Researcher: The surface this nanobody covers combines a helical stretch and neighbouring loops of a SET domain-containing protein from Rhodospirillales.

The target sequence is: MLLVRTYVARSPIHGLGLFAAEPIAAGTEMWRFQAGFDQILAPQLVEQLPAVAHDFIMIYAYLSPDFPGGYVLNGDQAIYINHSKSPNTDNSGPVTLAAHDIAAGEEITCDYDVCCLEHELQGMT

The starting nanobody is: QVQLQESGGGLVQAGGSLRLSCAASEHPYKILAVGWFRQAPGKEREFVAAILLLGGSTYYADSVKGRFTISRDNAKRTQYLQMSSLKPEDTAVYYCAASRLDDEDFRPEDFDYWGQGTQVTVSS

Structure prediction before any mutation:
């Protein structure tokens, strides 16, 4: 669940991206998981989905050690956060912090290799 | 780290066919495209084919259109390059690659993960 004001726009990285609507100070909590707002999808549910929906979940959901036994799907525009090896977010913990000051209109990015476990397609392949 | 592994390379006569396979040990978050590149001795790595994971759109270099077909088996997390009507100029090391980008330019620098390559040699 995003905790800062953002907007979605075309991204110079690719497709759509998420942008700061106002300045974000370093160390600000920008995102946290919220039960009932964000989803944890059981693997057996995902296996039963039609191919179109299954493919979407396999791309846009992630595994997290904080939420074992399911695929985490963000409930808001946090799904538009693009990848960077020089991100302006800190995802080392269970919440997302601003790694440094983020200007209004700056694209919000994270290192997916830090924040998101790789999908394991056990029993599905 | 994600490991991509090509297989199915080898020696083939001109006019022949080969099927390359690429398997991933894991799928990283928000991979949007997978594809094939090739590199001949003394040349730069060039785009061959790509497929988008969402929607399944396919793209080909002009030099391979109508001869090569990219496909993906989502259940096996494997992409294939079916190569037909092979020519001596198709001789190269073939690399599979994966990208977090879905743009249609398919530049090598836009791909985050690479295999070690498999040799394809087409004899005349």

Modeller: Numbering is sequential along each chain, not an antibody scheme, and substitutions are always in the binder. Structures and binding outcomes alike are computed, not measured. The baseline is the best design so far.

Researcher: Which way does affinity move with Y29H, R100Y and D102T? In CDR1, Y29 lies against target Y60, A61, Y62, Y112 and C116. In CDR3, R100 contacts target H83 and Y112 and salt-bridges target D113, while D102 hydrogen-bonds target H14.

Modeller: Sharply downward, in the prediction. No reliable complex emerges, and the cause could be any of the three.

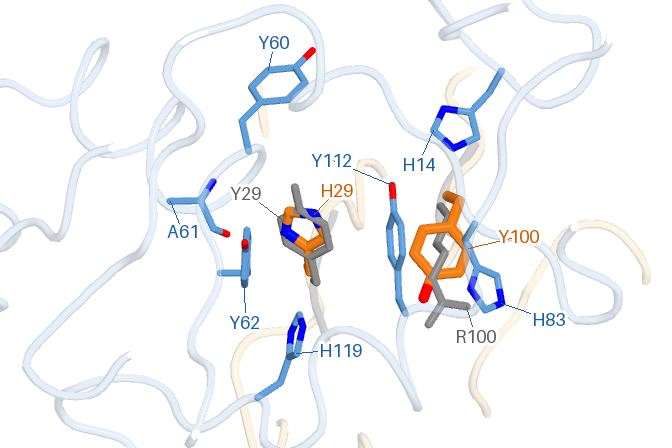
Y29H and R100Y near target Y60, Y62, H83 and Y112, with old side chains gray, new ones orange and target residues blue. Throughout, dashed lines are the polar contacts of just the one model drawn; the description keeps to bonds found in a majority of the models.

Researcher: I'm worried K30Y with R100S might wreck binding. Besides R100's contacts, it involves CDR1's K30, which hydrogen-bonds target Y112 and the backbone of I59, I79 and I81. Should I be?

Modeller: Yes, binding is predicted to worsen greatly, with no dependable placement. Tyrosine probably cannot replace lysine's ammonium group among backbone carbonyls, though R100S may contribute.

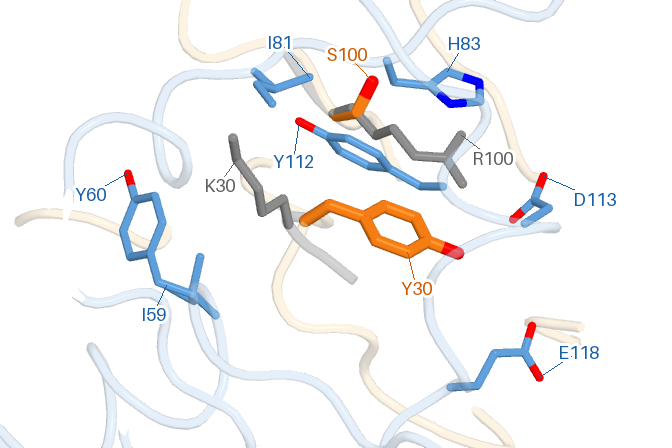
K30Y and R100S, laid onto the earlier pose, near target I59, I81, H83 and Y112.

Researcher: Do L32H and L53M strengthen, weaken or preserve binding? CDR1's L32 grazes target H14, I59 and Y60, and CDR2's L53 rests on that I59.

Modeller: They strengthen it, by this estimate, and enter the baseline. H32 settles against all three target residues, and M53 stays on target I59. The pose shifts, relieving a like-charge approach between binder E26 and target E118. Either closer packing or that relief might explain the gain.

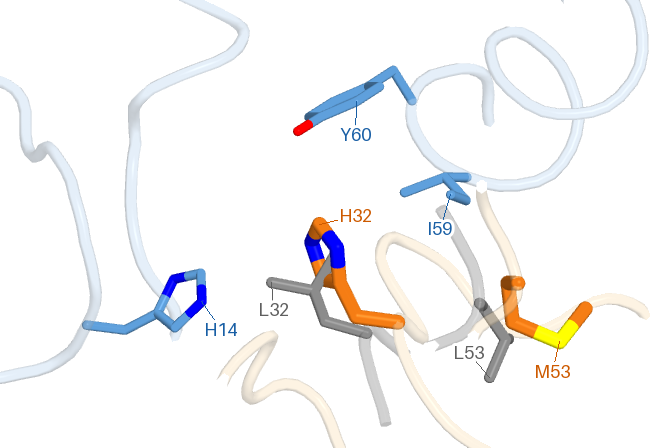
L32H and L53M beside target H14, I59 and Y60.

Researcher: Where does affinity go with H27M and R100L? CDR1's H27 now hydrogen-bonds the backbone of target M58 and A61, and R100 still contacts target H83 and Y112.

Modeller: Far downward, as modelled, leaving the binder's position uncertain. Methionine lacks histidine's hydrogen-bonding ring, which may matter, but R100L confounds that reading.

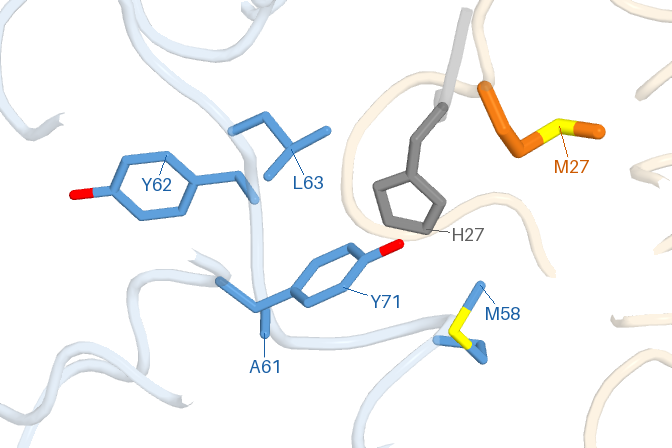
H27M, laid onto the earlier pose, near target M58, A61, L63 and Y71.

Researcher: Should I worry about E26D with R100W? CDR1's E26 touches target L117 and hydrogen-bonds the backbone of E118 and H119, while R100's backbone bonds to target H14.

Modeller: Yes, predicted binding worsens. D26 loses target H119 and sits near target E118, where like charges may repel. W100 keeps target H83 and Y112 but loses the H14 bond.

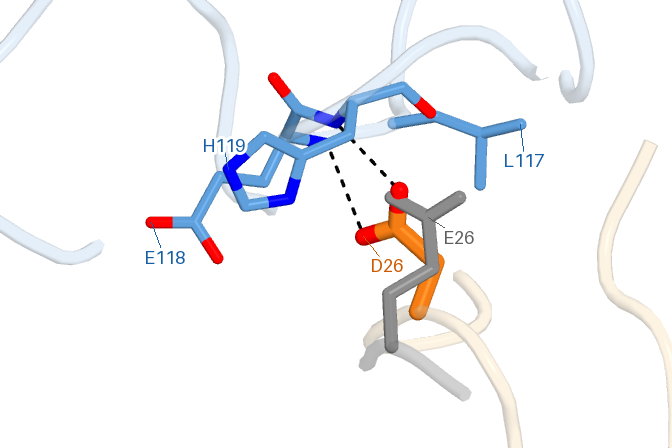
E26D beside target L117, E118 and H119.

Researcher: What's your estimate for Y29L, G55E and L101F? Y29 lies among the target's tyrosines, the backbone of CDR2's G55 bonds to target D55, and CDR3's L101 leans on target H14.

Modeller: Much weaker, by this estimate, with no trustworthy arrangement. Leucine offers less surface than tyrosine, and glutamate could repel target D55, but neither effect is isolated.

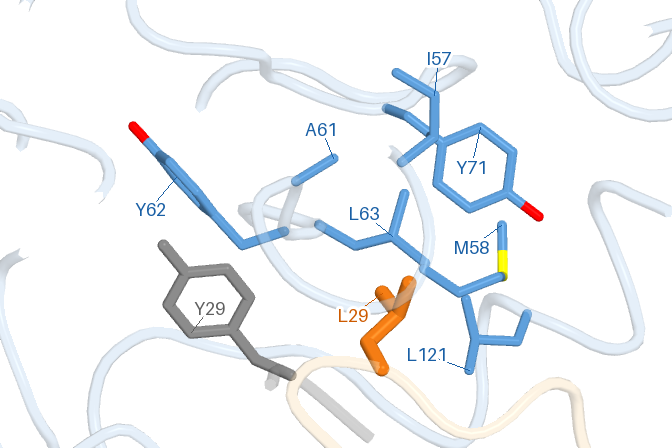
Y29L with target M58, A61, Y62 and L63.

Researcher: Which direction for R100E with L101F? R100 meets target H83 and Y112, and L101 meets target H14.

Modeller: Steeply downward in the prediction, and no convincing complex forms. The charge reversal places an acid near target D113, a plausible penalty.

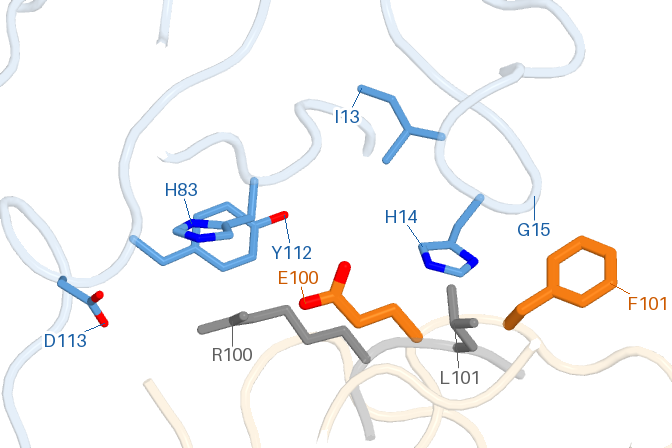
R100E and L101F near target H14, H83, Y112 and D113.

Researcher: Might L101F with Y113R wreck binding? L101 touches target H14, and binder Y113, in CDR3, hydrogen-bonds and lies against target D113.

Modeller: It is predicted to weaken, though the complex holds. F101 still touches target H14, and R113 forms a salt bridge with target D113. Those contacts don't explain the decline.

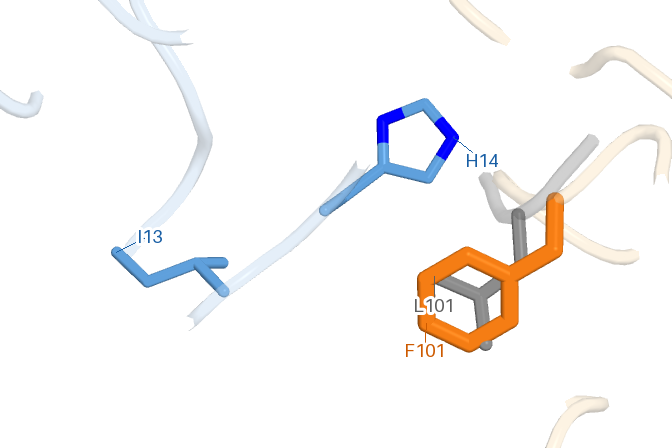
L101F beside target I13 and H14.

Researcher: Do Y29R and D102N strengthen, weaken or preserve it? Y29 spans target Y60, Y62 and Y112, while D102 now only brushes target H14.

Modeller: They weaken it greatly, by this estimate. The binder finds no clear placement, so I can't divide the blame.

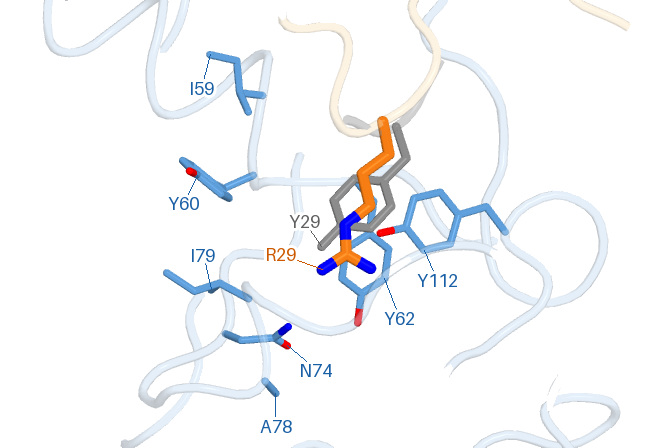
Y29R among target Y60, Y62, A78 and Y112.

Researcher: How does affinity move with K30M and L101K? K30 has its hydrogen bonds to target I79, I81 and Y112, and L101 adjoins target H14.

Modeller: Far downward, as computed, without a credible complex. Methionine has roughly lysine's shape but cannot donate those bonds. A positive charge beside target H14 may also be unwelcome.

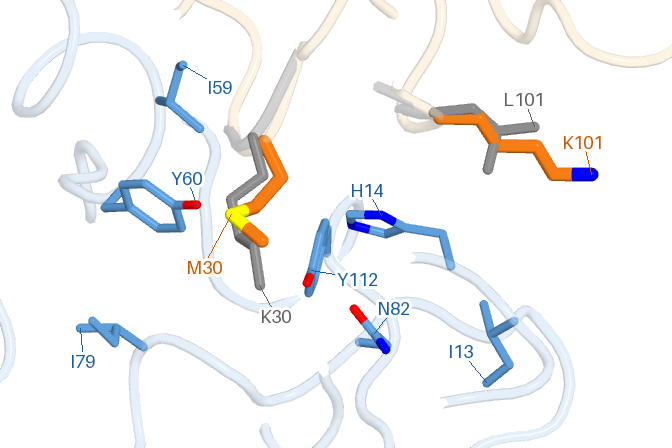
K30M and L101K near target H14, Y60, I79 and Y112.

Researcher: Should Y29R, L54F and L101E worry me? Y29 sits against the target's tyrosines, CDR2's L54 against target D55, and L101 against target H14.

Modeller: No, predicted binding is about unchanged, so the baseline stays. R29 keeps target Y62, Y112 and C116 and bonds to the backbone of A78, while binder K30 switches to target Y80 and N82. F54 adds target F56 and I59, and E101 hydrogen-bonds target H14. These gains may offset a cost from losing the tyrosine.

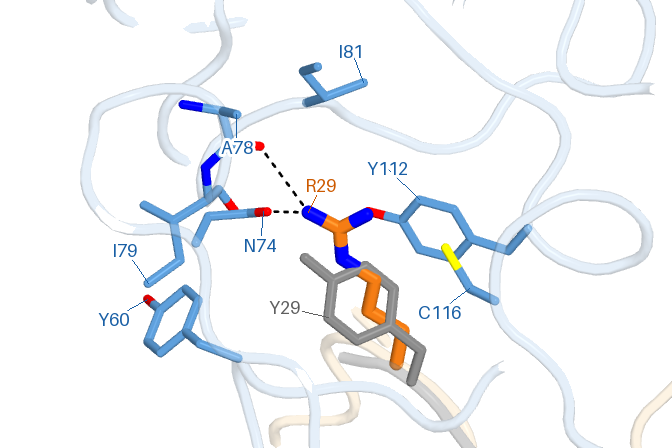
Y29R with target Y60, A78, Y112 and C116.

Researcher: And your estimate for Y29R with R100F? Both original residues contact target Y112, with Y29 also on target Y60 and A61.

Modeller: Much weaker, by this estimate. F100 lies against target H14, H83 and Y112, but R29 leaves target Y60 and A61, and binder K30 again changes partners. A similar rearrangement is tolerated alongside L54F and L101E, so it cannot be the whole explanation.

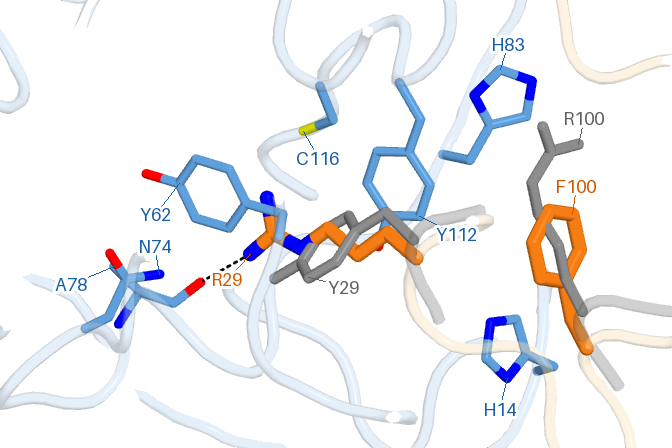
Y29R and R100F near target H14, Y62, H83 and Y112.

Researcher: Which way with Y29F and G55P? Y29 contacts target Y60, Y62 and Y112, and G55 has its backbone bond to target D55.

Modeller: Sharply downward in the prediction, with no settled pose. Phenylalanine removes only a hydroxyl, whereas proline restricts the backbone and lacks an amide hydrogen. I suspect a distorted CDR2, but can't separate the two.

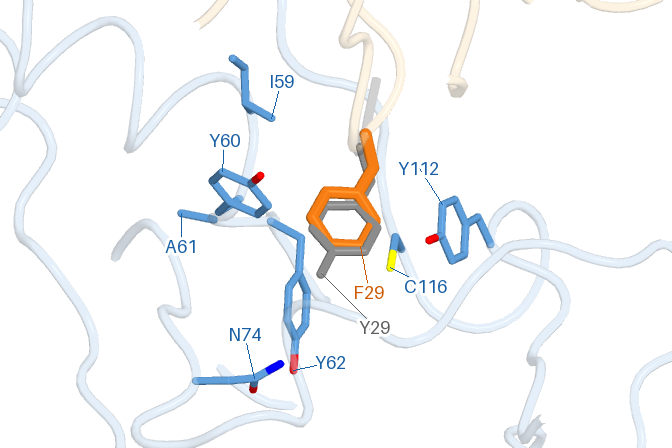
Y29F among target Y60, Y62, Y112 and C116.

Researcher: I'm worried about R100Y with L101D, given R100's contacts with target H83 and Y112 and L101's with target H14. Should I be?

Modeller: No, they are predicted to enhance binding, and both join the baseline. Y100 nestles against target H14, H83 and Y112, D101 stays on that H14, and binder H32 gains a hydrogen bond to target Y60. An aromatic ring and an acid plausibly suit these histidines. R100Y also appears in the much weaker variant with Y29H and D102T, so context matters.

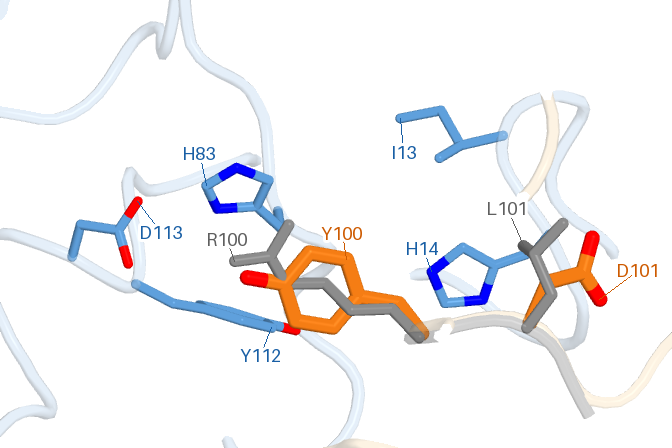
R100Y and L101D near target H14, H83, Y112 and D113.

Researcher: Do E26N, P28M and G55A strengthen, weaken or preserve binding? E26 touches target L117 and bonds to E118's backbone. CDR1's P28 skims target M58, and G55 now skims target D55.

Modeller: They strengthen it, by this estimate, and all are carried forward. N26 and A55 make no lasting target contact, M28 remains marginal, and binder L54 moves from target D55 to F56. Removing an acid near target E118 may help, but the contacts offer no clear explanation.

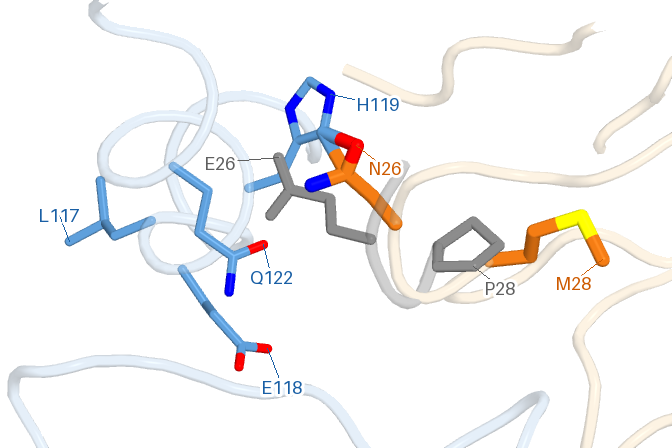
E26N and P28M near target L117, E118 and H119.

Researcher: Where does affinity go with Y29L, L54P and Y113V? Y29 lies among the target's tyrosines, L54 covers target F56 and I59, and binder Y113 hydrogen-bonds target D113.

Modeller: Far downward, as modelled, and no reliable complex remains. Leucine loses the ring, proline may bend CDR2, and valine cannot make that hydrogen bond. Any could contribute.

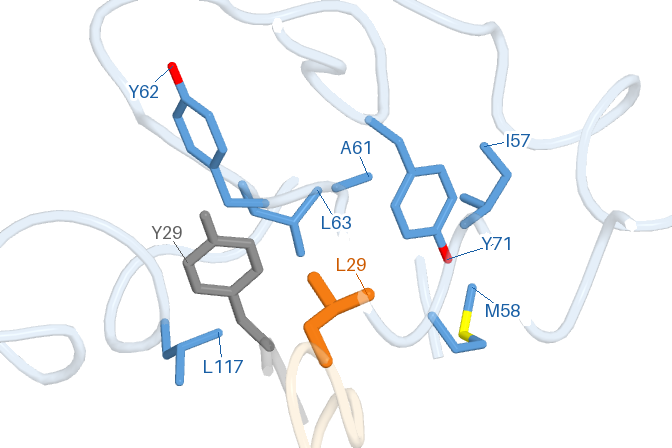
Y29L with target M58, A61, Y62 and L63.

Researcher: Which design comes out best overall?

Modeller: The one carrying E26N, P28M, L32H, L53M, G55A, R100Y and L101D. Its modelled interface is confident, and it is predicted to bind far better than the start.

Its sequence is: QVQLQESGGGLVQAGGSLRLSCAASNHMYKIHAVGWFRQAPGKEREFVAAILMLAGSTYYADSVKGRFTISRDNAKRTQYLQMSSLKPEDTAVYYCAASYDDDEDFRPEDFDYWGQGTQVTVSS

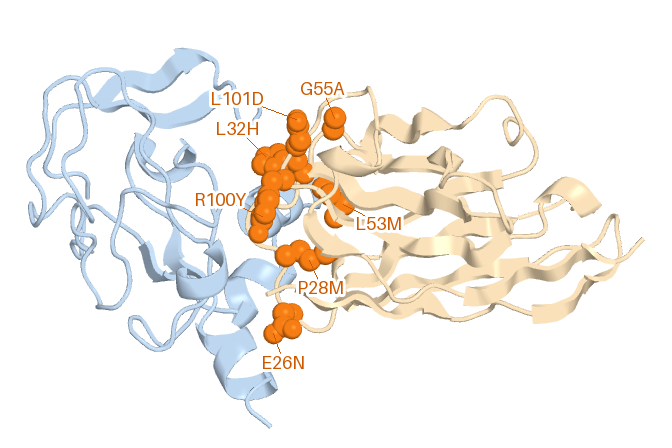
The whole final complex, with the target pale blue, the binder pale orange and side chains that differ from the start as orange spheres.

Researcher: What does this target want from a binder?

Modeller: The predictions favor a CDR1 anchor: H27 bonding to the target backbone at M58 and A61, Y29 among target Y60, Y62 and Y112, and K30 donating hydrogen bonds to target I79, I81 and Y112. Binder H32 adds a bond to target Y60, while hydrophobic M53 and L54 cover target I59. In CDR3, they favor Y100 against target H83 and Y112, an acid at 101 beside target H14, and Y113 bonding to target D113. Binder framework residues R72 and N74 engage target D55.

They disfavor replacing binder H27 or K30, and no variant replacing Y29 improves on its baseline. They also argue against prolines at binder 54 or 55, phenylalanine or lysine at 101, and acids at 26, 55 or 100, near the target's own acids. Every variant combines substitutions, so these preferences remain inferences.